The target is a PilZ domain-containing protein: MYDREQRFKMEDTMNAARIEYTEKGVMNAASRRCDIVRISMSSATLAILTQFNLPKQFYLDIPDARITKVGCLLMKVNVNNTIEVRFLRLLTQKELNKIFVYSTHPAHRDYVLDIRA

The starting binder is a nanobody, numbered sequentially along its chain: QVQLVESGGGMVQPGGSLRLSCAASGFTFSDSDMSWVRRAPGKGPEWVSSILALGGVPLYADSVKGRFTISRDNAKNTLYLQMNSLKPEDTALYYCAKHSVIGGRKRIDWGQGTQVTVSS

Predicted structure:
């Protein structure tokens, strides 16, 4: 499975994240909770409530992986509370590896098996 | 205490259908991401499907896309897996799983599992 441009393989994941954007001519910076559910070096699918207006550009932060201010372009709003975004820069493999280390997706089992009640 | 109780497994012929249920208690179900994971004989755990708390977004392993449907009923604290077009390779013990982060550490709670057997 490849991203929209079919250059990089999209990988399943589950990472808590947020988007940040500034509303020009209005007021304060805004922040909204989301989850990264698929990701490649160039793109992501984000789970986010789509009943609210979203800007065409925003920053993505992934706090657990200590990744901030990844510029994103909104490419598509899906009907299932997900959006497709293109990154305004490529992520490095090191950044992707950190994202997967903090993923709660069961396919990334090595850290899941280490977490016990 | 987190409790997860799976049900709905059984024997079915290839091409058949089953609906699994997972009754949840001891936590705020609507705030939790939930998954189905299966373990086939002689194999390790395999992720099947997840459903996020946020927006009820469903996620599927490639091997089950188009055949399985995950859903949740937050009013009944119940997770479901509708399995259609079942194949012998779907034979496994199916577990309901709850995802959480406690004290900055990732945690998964499991149920006891329900057996699904697909055979002639």
């Amino acid at each position: 499975m490849y991203d929209r441009e079919q250059r990089f393989k999209m990988e399943d994941t589950m990472n808590a994240a947020r988007i940040e954007y500034t509303e020009k001519g209005v007021m304060n910076a805004a922040s909204r909770r989301c989850d990264i559910v698929r990701i490649s070096m160039s793109s992501a699918t984000l789970a986010i409530l789509t009943q609210f207006n979203l800007p065409k550009q925003f920053y993505l932060d992934i706090p657990d992986a200590r990744i901030t201010k990844v510029g994103c372009l909104l490419m598509k709003v899906n009907v299932n509370n997900t959006i497709e975004v293109r990154f305004l820069r490529l992520l490095t493999q090191k950044e992707l590896n950190k994202i997967f280390v903090y993923s709660t997706h069961p396919a990334h089992r090595d850290y899941v098996l280490d977490i016990r009640a | 205490q987190v409790q997860l109780v799976e049900s709905g497994g059984g024997m079915v012929q290839p091409g058949g259908s089953l609906r699994l249920s997972c009754a949840a208690s001891g936590f705020t179900f609507s705030d939790s991401d939930m998954s189905w994971v299966r373990r086939a004989p002689g194999k390790g755990p395999e992720w099947v499907s997840s459903i996020l708390a946020l927006g009820g977004v469903p996620l599927y392993a490639d091997s089950v896309k188009g055949r399985f449907t995950i859903s949740r009923d937050n009013a009944k604290n119940t997770l479901y897996l509708q399995m259609n077009s079942l194949k012998p390779e779907d034979t496994a013990l199916y577990y309901c799983a709850k995802h959480s982060v406690i004290g900055g550490r990732k945690r998964i709670d499991w149920g006891q599992g329900t057996q699904v057997t697909v055979s002639s």

Every structure and outcome here comes from computation, and none from an assay.

The first step applies p.Arg105Tyr to the starting binder, which serves as the template until a better design replaces it. Arg105 lies in CDR3 and has no lasting contact with the target. The predicted direction of binding is downward, and the edit is dropped. The tyrosine finds no steady partner either, so the contacts do not explain the decline.

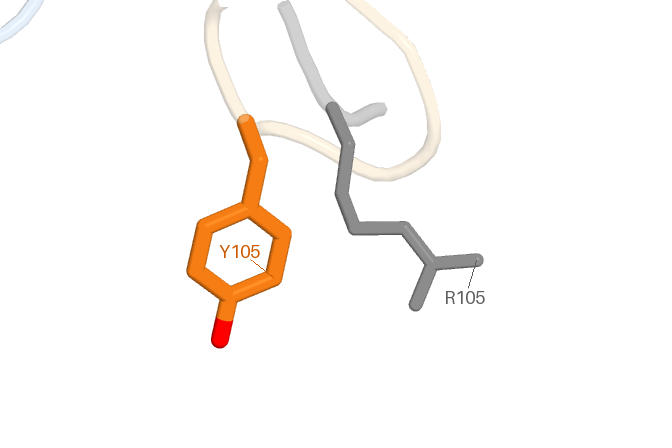
The p.Arg105Tyr site, with the old side chain in gray and the new in orange; target residues, blue in these close-ups, are too distant to appear here. Dashes in these pictures mark polar contacts in a single prediction; the text counts only contacts that most of the models share.

The next step pairs p.Leu54Ile with p.Val57Thr in CDR2. Leu54 rests against target Cys34 and Leu49, and Val57 against target Ala47, Asn81 and Thr82. Following these edits, the binder is predicted to bind far more weakly, and the template stands. No reliable bound arrangement emerges. Branching near the backbone at position 54 or a hydroxyl at position 57 may disturb the fit, but the two effects cannot be separated.

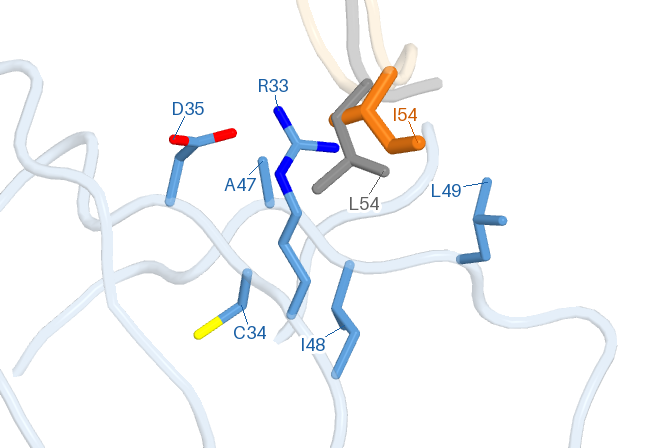
The p.Leu54Ile edit laid onto the template's pose, among target Arg33, Cys34, Asp35, Ala47, Ile48 and Leu49.

The edit p.Leu54Ile returns with p.Asp33Ile in CDR1 and p.Arg105Lys. In the template, Asp33 touches target Met14, Leu54 meets target Cys34 and Leu49, and Arg105 is unengaged. The computed verdict is detrimental, and none is kept. Ile33 still touches Met14, Ile54 lies against target Arg33, Cys34 and Ile48, and Lys105 stays free. Some contacts form elsewhere, but binder His99 lets go of target Thr104 and Pro106, which may outweigh them.

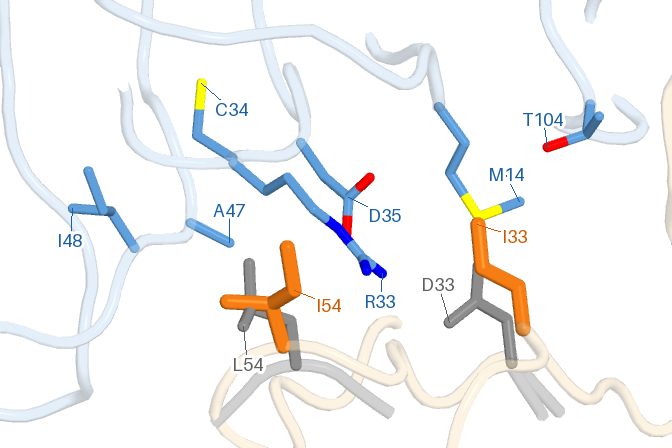
The p.Leu54Ile and p.Asp33Ile edits, with target Met14, Arg33, Cys34, Asp35, Ile48 and Thr104.

Next come p.Ser50Phe in CDR2 and p.His99Ser in CDR3. Ser50 only grazes target Met14 and Pro106, while His99 hydrogen-bonds to the backbone of target Thr104 and leans on Pro106. In the prediction, the pair seems to hurt binding severely, so the template is unchanged. The variant cannot be placed with confidence. A phenyl ring may crowd position 50, and serine is probably too short to reach the histidine's partners.

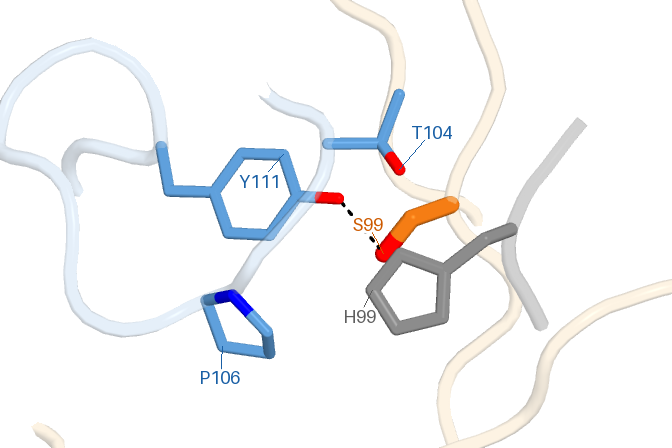
The p.His99Ser edit beside target Thr104, Pro106 and Tyr111.

Another step combines p.Val57Leu with p.Lys106Val. Val57 sits against target Ala47, Asn81 and Thr82. Lys106, in CDR3, hydrogen-bonds to the target backbone at Val101, Tyr102 and Ser103, and lies along Tyr102, Thr104 and Tyr111. The outcome is a predicted loss of binding, and both edits are discarded. Leu57 retains only Thr82, and binder Gly55 loses its bond to Asn81. Val106 touches target Tyr102 and Arg109 but has no ammonium group to offer backbone carbonyls, a likely part of the cost.

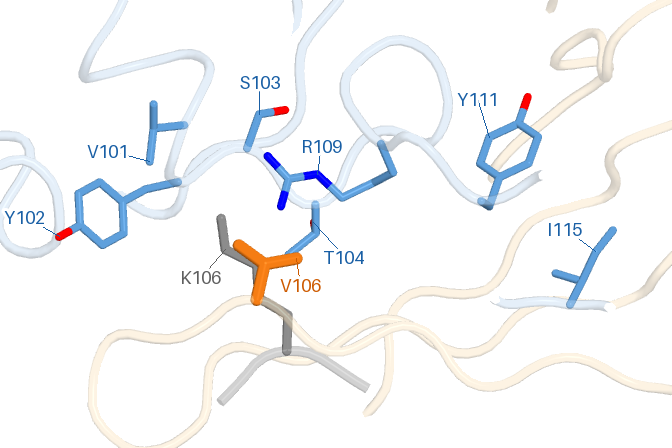
The p.Lys106Val edit, with target Val101, Tyr102, Ser103, Thr104, Arg109 and Tyr111.

The edits p.Asp31Tyr, p.Asp33His and p.Leu54Val then alter CDR1 and CDR2 together. Asp31 has no regular partner, Asp33 touches target Met14, and Leu54 touches target Cys34 and Leu49. What this variant does to modelled binding is improve it, and it becomes the template.

The binder shifts on the target. Tyr31 lies against target Arg33, while His33 contacts target Met14 and Asn15 and hydrogen-bonds to Asp35 and Thr104. Val54 nestles among target Arg33, Cys34, Asp35, Ile48 and Leu49. The binder's backbone now bonds to Asp35 through Ala53 and Val54, and to Arg33 through Ser30, although the Gly55 bond to target Asn81 lapses. Removing negative charge near Asp35 plausibly lets the loops settle closer, but the credit belongs to the edits as a group.

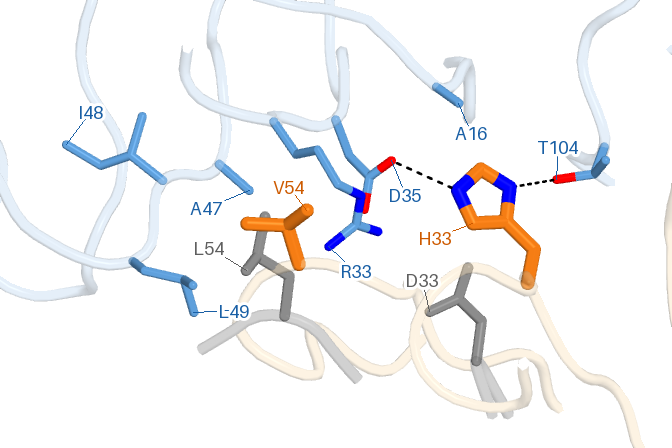
The p.Leu54Val and p.Asp33His edits, with target Ala16, Arg33, Asp35, Ile48, Leu49 and Thr104.

On this template, p.Leu52Arg replaces a CDR2 leucine that rests on target Met14 and Asp35. Predicted binding moves sharply downward, and the leucine stays. There is no dependable complex to inspect. Although arginine might seem a natural partner for Asp35, its charged group may be costly to bury beside Met14, or may disturb the bonds that Asp35 already makes.

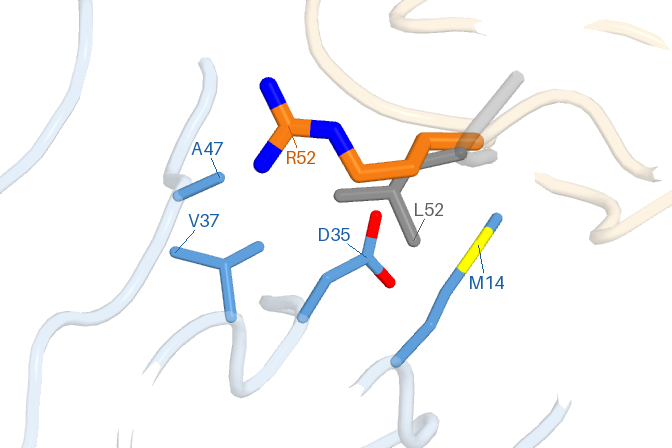
The p.Leu52Arg edit near target Met14, Asp35, Val37 and Ala47.

The same leucine on Met14 and Asp35 changes again in p.Leu52Tyr, accompanied by p.Val101Ile at a CDR3 valine that touches target Asp64 and Tyr102. With these edits, the binder is expected to bind more strongly, and both enter the template. Tyr52 keeps the leucine's partners, extends to target Thr13 and Val37, and hydrogen-bonds to the Thr13 backbone. Ile101 has the same partners as the valine, and framework Trp110 gains a bond to the backbone of target Asp114. A nonpolar ring with a polar tip appears to suit position 52, though the isoleucine may also contribute.

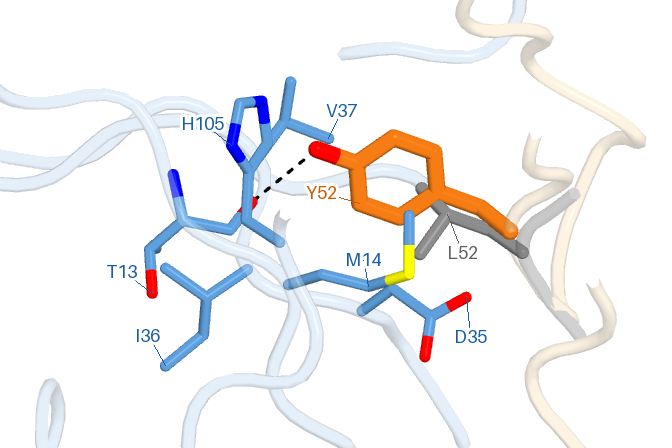
The p.Leu52Tyr edit, with target Thr13, Met14, Asp35, Ile36, Val37 and His105.

The following step brings p.Val54Pro, p.Arg105Thr and p.Arg107Lys. Val54 contacts the target from Arg33 to Asp35 and from Ala47 to Leu49, and its backbone bonds to Asp35; neither CDR3 arginine has a stable contact. The computed verdict is strongly detrimental, leaving the template as it is. No trustworthy pose results. Proline is the natural suspect because it lacks an amide hydrogen and constrains the loop, but it is not tested alone.

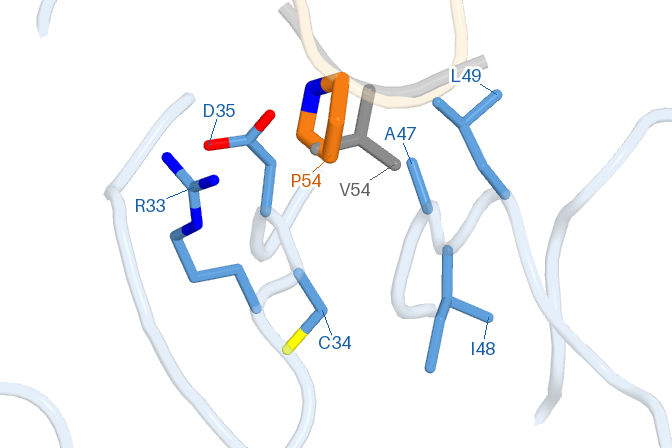
The p.Val54Pro edit among target Arg33, Cys34, Asp35, Ala47, Ile48 and Leu49.

The edit p.Arg105Lys is now made by itself, at an arginine still clear of the target. It seems not to matter for predicted binding, and the template keeps arginine. Lysine is equally unengaged, and binder Tyr52 loses its packing against target Thr13 without evident cost. Since tyrosine fares worse at position 105, a flexible, positively charged side chain may be preferred there.

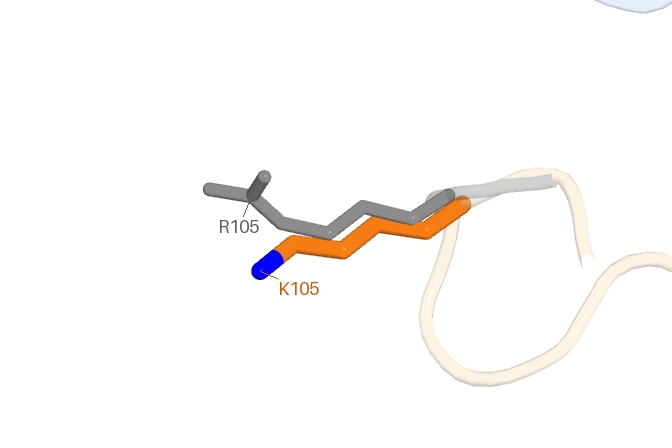
The p.Arg105Lys site, with no target residue near enough to draw.

A further step joins p.Tyr31Asp, p.Ser50Val and p.Gly104Leu. Tyr31 lies on target Arg33, Ser50 brushes target Met14, and Gly104 in CDR3 makes a backbone hydrogen bond to target Tyr102. The outcome is a large loss of computed binding, and the edits are set aside. The new contacts look attractive: Asp31 forms a salt bridge and a backbone bond with Arg33, Val50 meets target Met14 and Pro106, and Leu104 touches Tyr102. However, the bond from position 104 disappears, as does that from binder Trp110 to target Asp114. An exposed salt bridge often yields little, and the added contacts may not repay these losses.

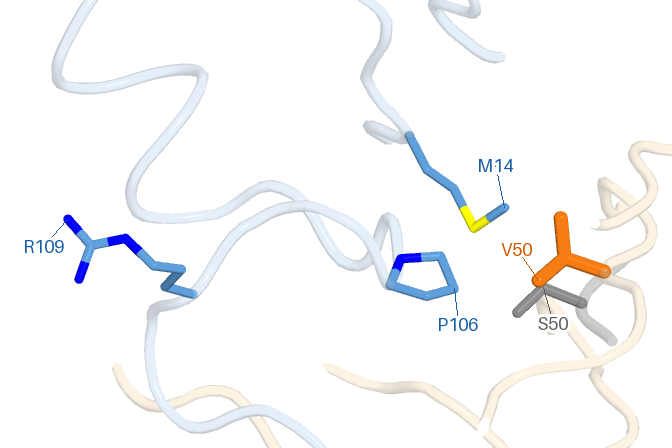
The p.Ser50Val edit beside target Met14, Pro106 and Arg109.

In CDR2, p.Ala53Lys changes a small residue whose backbone bonds to target Asp35. Its effect on predicted binding, relative to the template, is to reduce it greatly, so alanine remains. The variant has no convincing placement. A long cationic side chain may lack room where the backbone approaches so closely, and could be repelled by target Arg33.

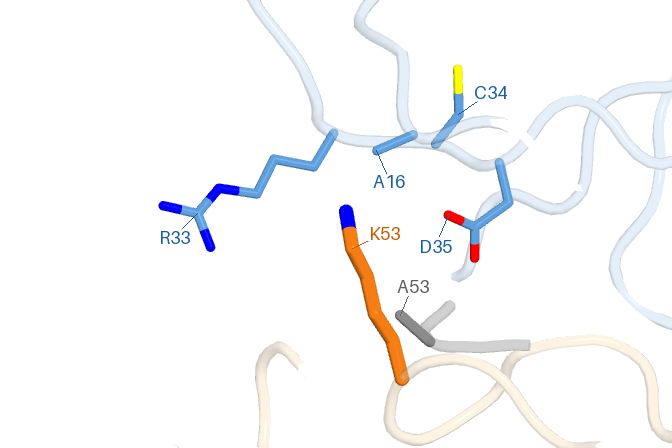
The p.Ala53Lys edit, with target Ala16, Arg33, Cys34 and Asp35.

Farther along CDR2, p.Pro58Ala replaces a proline with no persistent target contact. The predicted direction of binding is upward, and the edit joins the template. Alanine also stays off the target, so the contacts offer no explanation. Releasing the proline's constraint might help neighbouring residues settle, but that is conjecture.

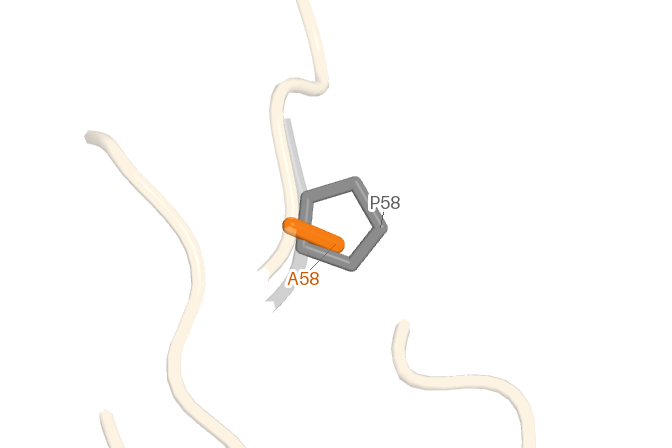
The p.Pro58Ala site, with no target residue within drawing distance.

The next step combines p.Tyr31Asp, p.His33Asn and p.Tyr52Leu. Tyr31 touches target Arg33, His33 bonds to target Asp35 and Thr104, and Tyr52 bonds to target Thr13 while covering Met14, Asp35 and Val37. After these edits, modelled binding is much weaker, and the template holds. Asp31 and Asn33 scarcely reach Arg33 and Asp35 respectively, and Leu52 keeps only Met14 and Asp35. Binder Ala53 and Val54 also lose their backbone bonds to Asp35, suggesting that this network depends on the side chains around it.

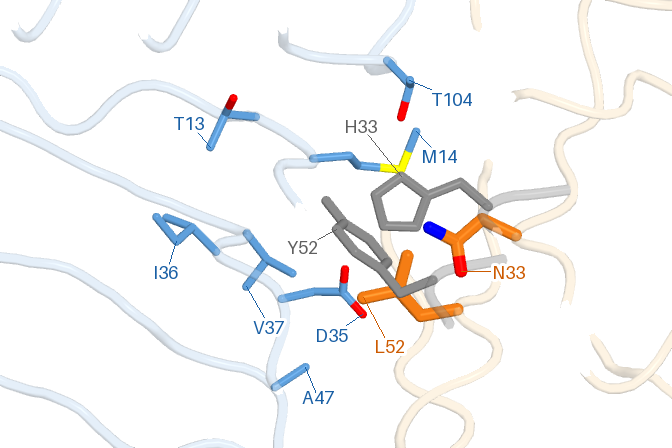
The p.Tyr52Leu and p.His33Asn edits, with target Thr13, Met14, Asp35, Val37 and Thr104.

Then p.Ser35Phe in CDR1 is tried with p.Gly104Phe and p.Lys106Asn. Ser35 has no steady partner, Gly104 bonds to target Tyr102, and Lys106 lies on Tyr102 while bonding to the target backbone at Val101, Ser103 and His108. The prediction judges the variant detrimental, and it is not carried forward. Phe35 reaches target Tyr111, Phe104 touches Tyr102, and Asn106 bonds to target Arg109. The former hydrogen bonds of positions 104 and 106 are gone, and aromatic packing apparently does not make up for them.

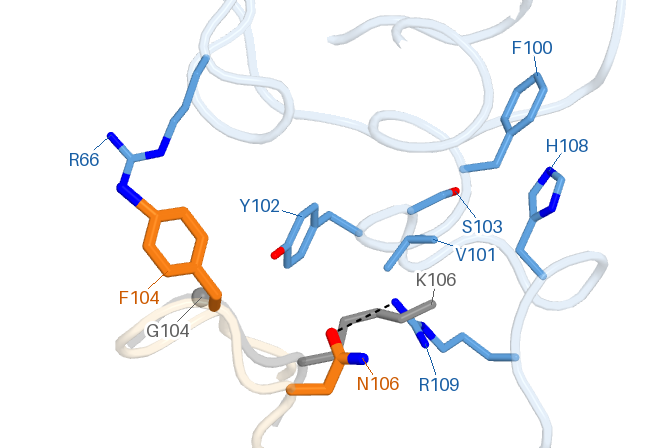
The p.Lys106Asn and p.Gly104Phe edits, with target Val101, Tyr102, Ser103, His108 and Arg109.

Another combination is p.Val54Met, p.Leu59Thr and p.Lys106Gln. Val54 occupies the patch around target Cys34 and Ile48, Leu59 in CDR2 touches target His105, and Lys106 holds the target backbone at Val101, Ser103 and His108. These edits seem to hurt predicted binding, and the template is retained. Met54 preserves the bond to target Asp35 but loses Leu49, and Thr59 only skims the surface. Gln106 keeps the Val101 and Ser103 bonds and exchanges His108 for target Arg109. The bond from binder Gly55 to target Asn81, present again in the template, is lost. Looser packing and the missing charge could both contribute.

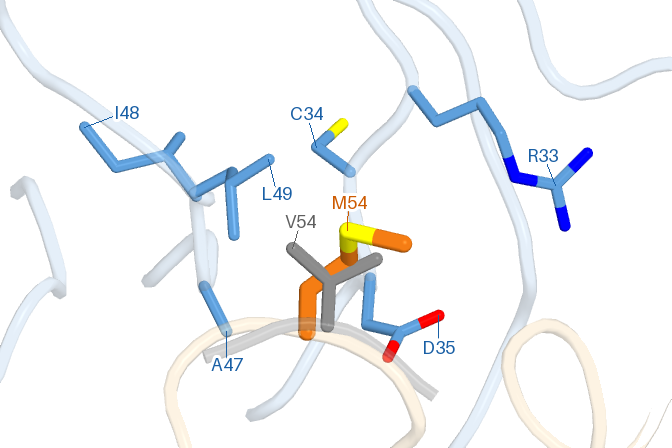
The p.Val54Met edit among target Arg33, Cys34, Asp35, Ala47, Ile48 and Leu49.

The single edit p.His33Ser removes a ring that contacts target Met14 and Asn15 and hydrogen-bonds to Asp35 and Thr104. The outcome is a large predicted loss of binding, and histidine stays. Ser33 touches only Met14. Made alone, this edit shows how much the template depends on His33, probably because the imidazole spans a gap between Asp35 and Thr104 that serine cannot.

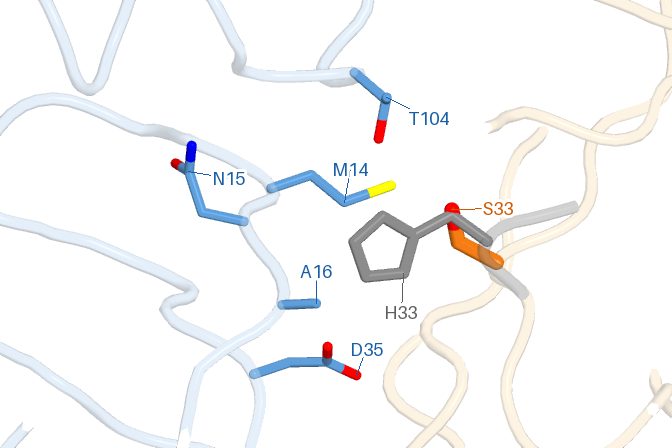
The p.His33Ser edit, with target Met14, Asn15, Ala16, Asp35 and Thr104.

The best design carries p.Asp31Tyr, p.Asp33His, p.Leu52Tyr, p.Leu54Val, p.Pro58Ala and p.Val101Ile. Its interface is modelled with confidence, and its predicted binding is far better than that of the starting nanobody.

Its sequence is: QVQLVESGGGMVQPGGSLRLSCAASGFTFSYSHMSWVRRAPGKGPEWVSSIYAVGGVALYADSVKGRFTISRDNAKNTLYLQMNSLKPEDTALYYCAKHSIIGGRKRIDWGQGTQVTVSS

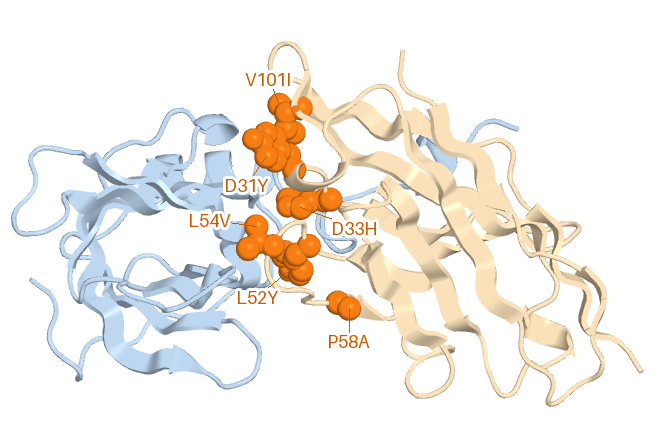
The whole final complex, with the target in pale blue, the binder in pale orange and the side chains that differ from the start as orange spheres.

The predictions favor a binder that surrounds target Asp35 with hydrogen bonds. Histidine at binder position 33 has the most direct support, linking Asp35 to target Thr104. Beside it, the favored CDR2 has tyrosine at 52 reaching target Thr13, a small alanine at 53 and a compact valine at 54, the latter two bonding through their backbones. Binder Tyr31 on target Arg33 and Ile101 on target Asp64 and Tyr102 add packing, though these, like Tyr52 and Val54, arrive only in combination. Alanine is preferred to proline at binder position 58, for no visible reason.

Along the target stretch from Val101 to His108, the predictions favor keeping binder His99, Gly104 and Lys106, with the lysine's charged tip against the target backbone. Framework Trp47, Tyr95 and Trp110 extend the interface with aromatic contacts, and either arginine or lysine serves at binder position 105. The predictions argue against long cationic side chains at 52 and 53, serine at 33 and, on evidence from combined edits, proline at 54 or larger hydrophobic residues at 50 and 104. Variants that gain nonpolar contacts in CDR3 while surrendering its backbone hydrogen bonds are repeatedly predicted to bind less well.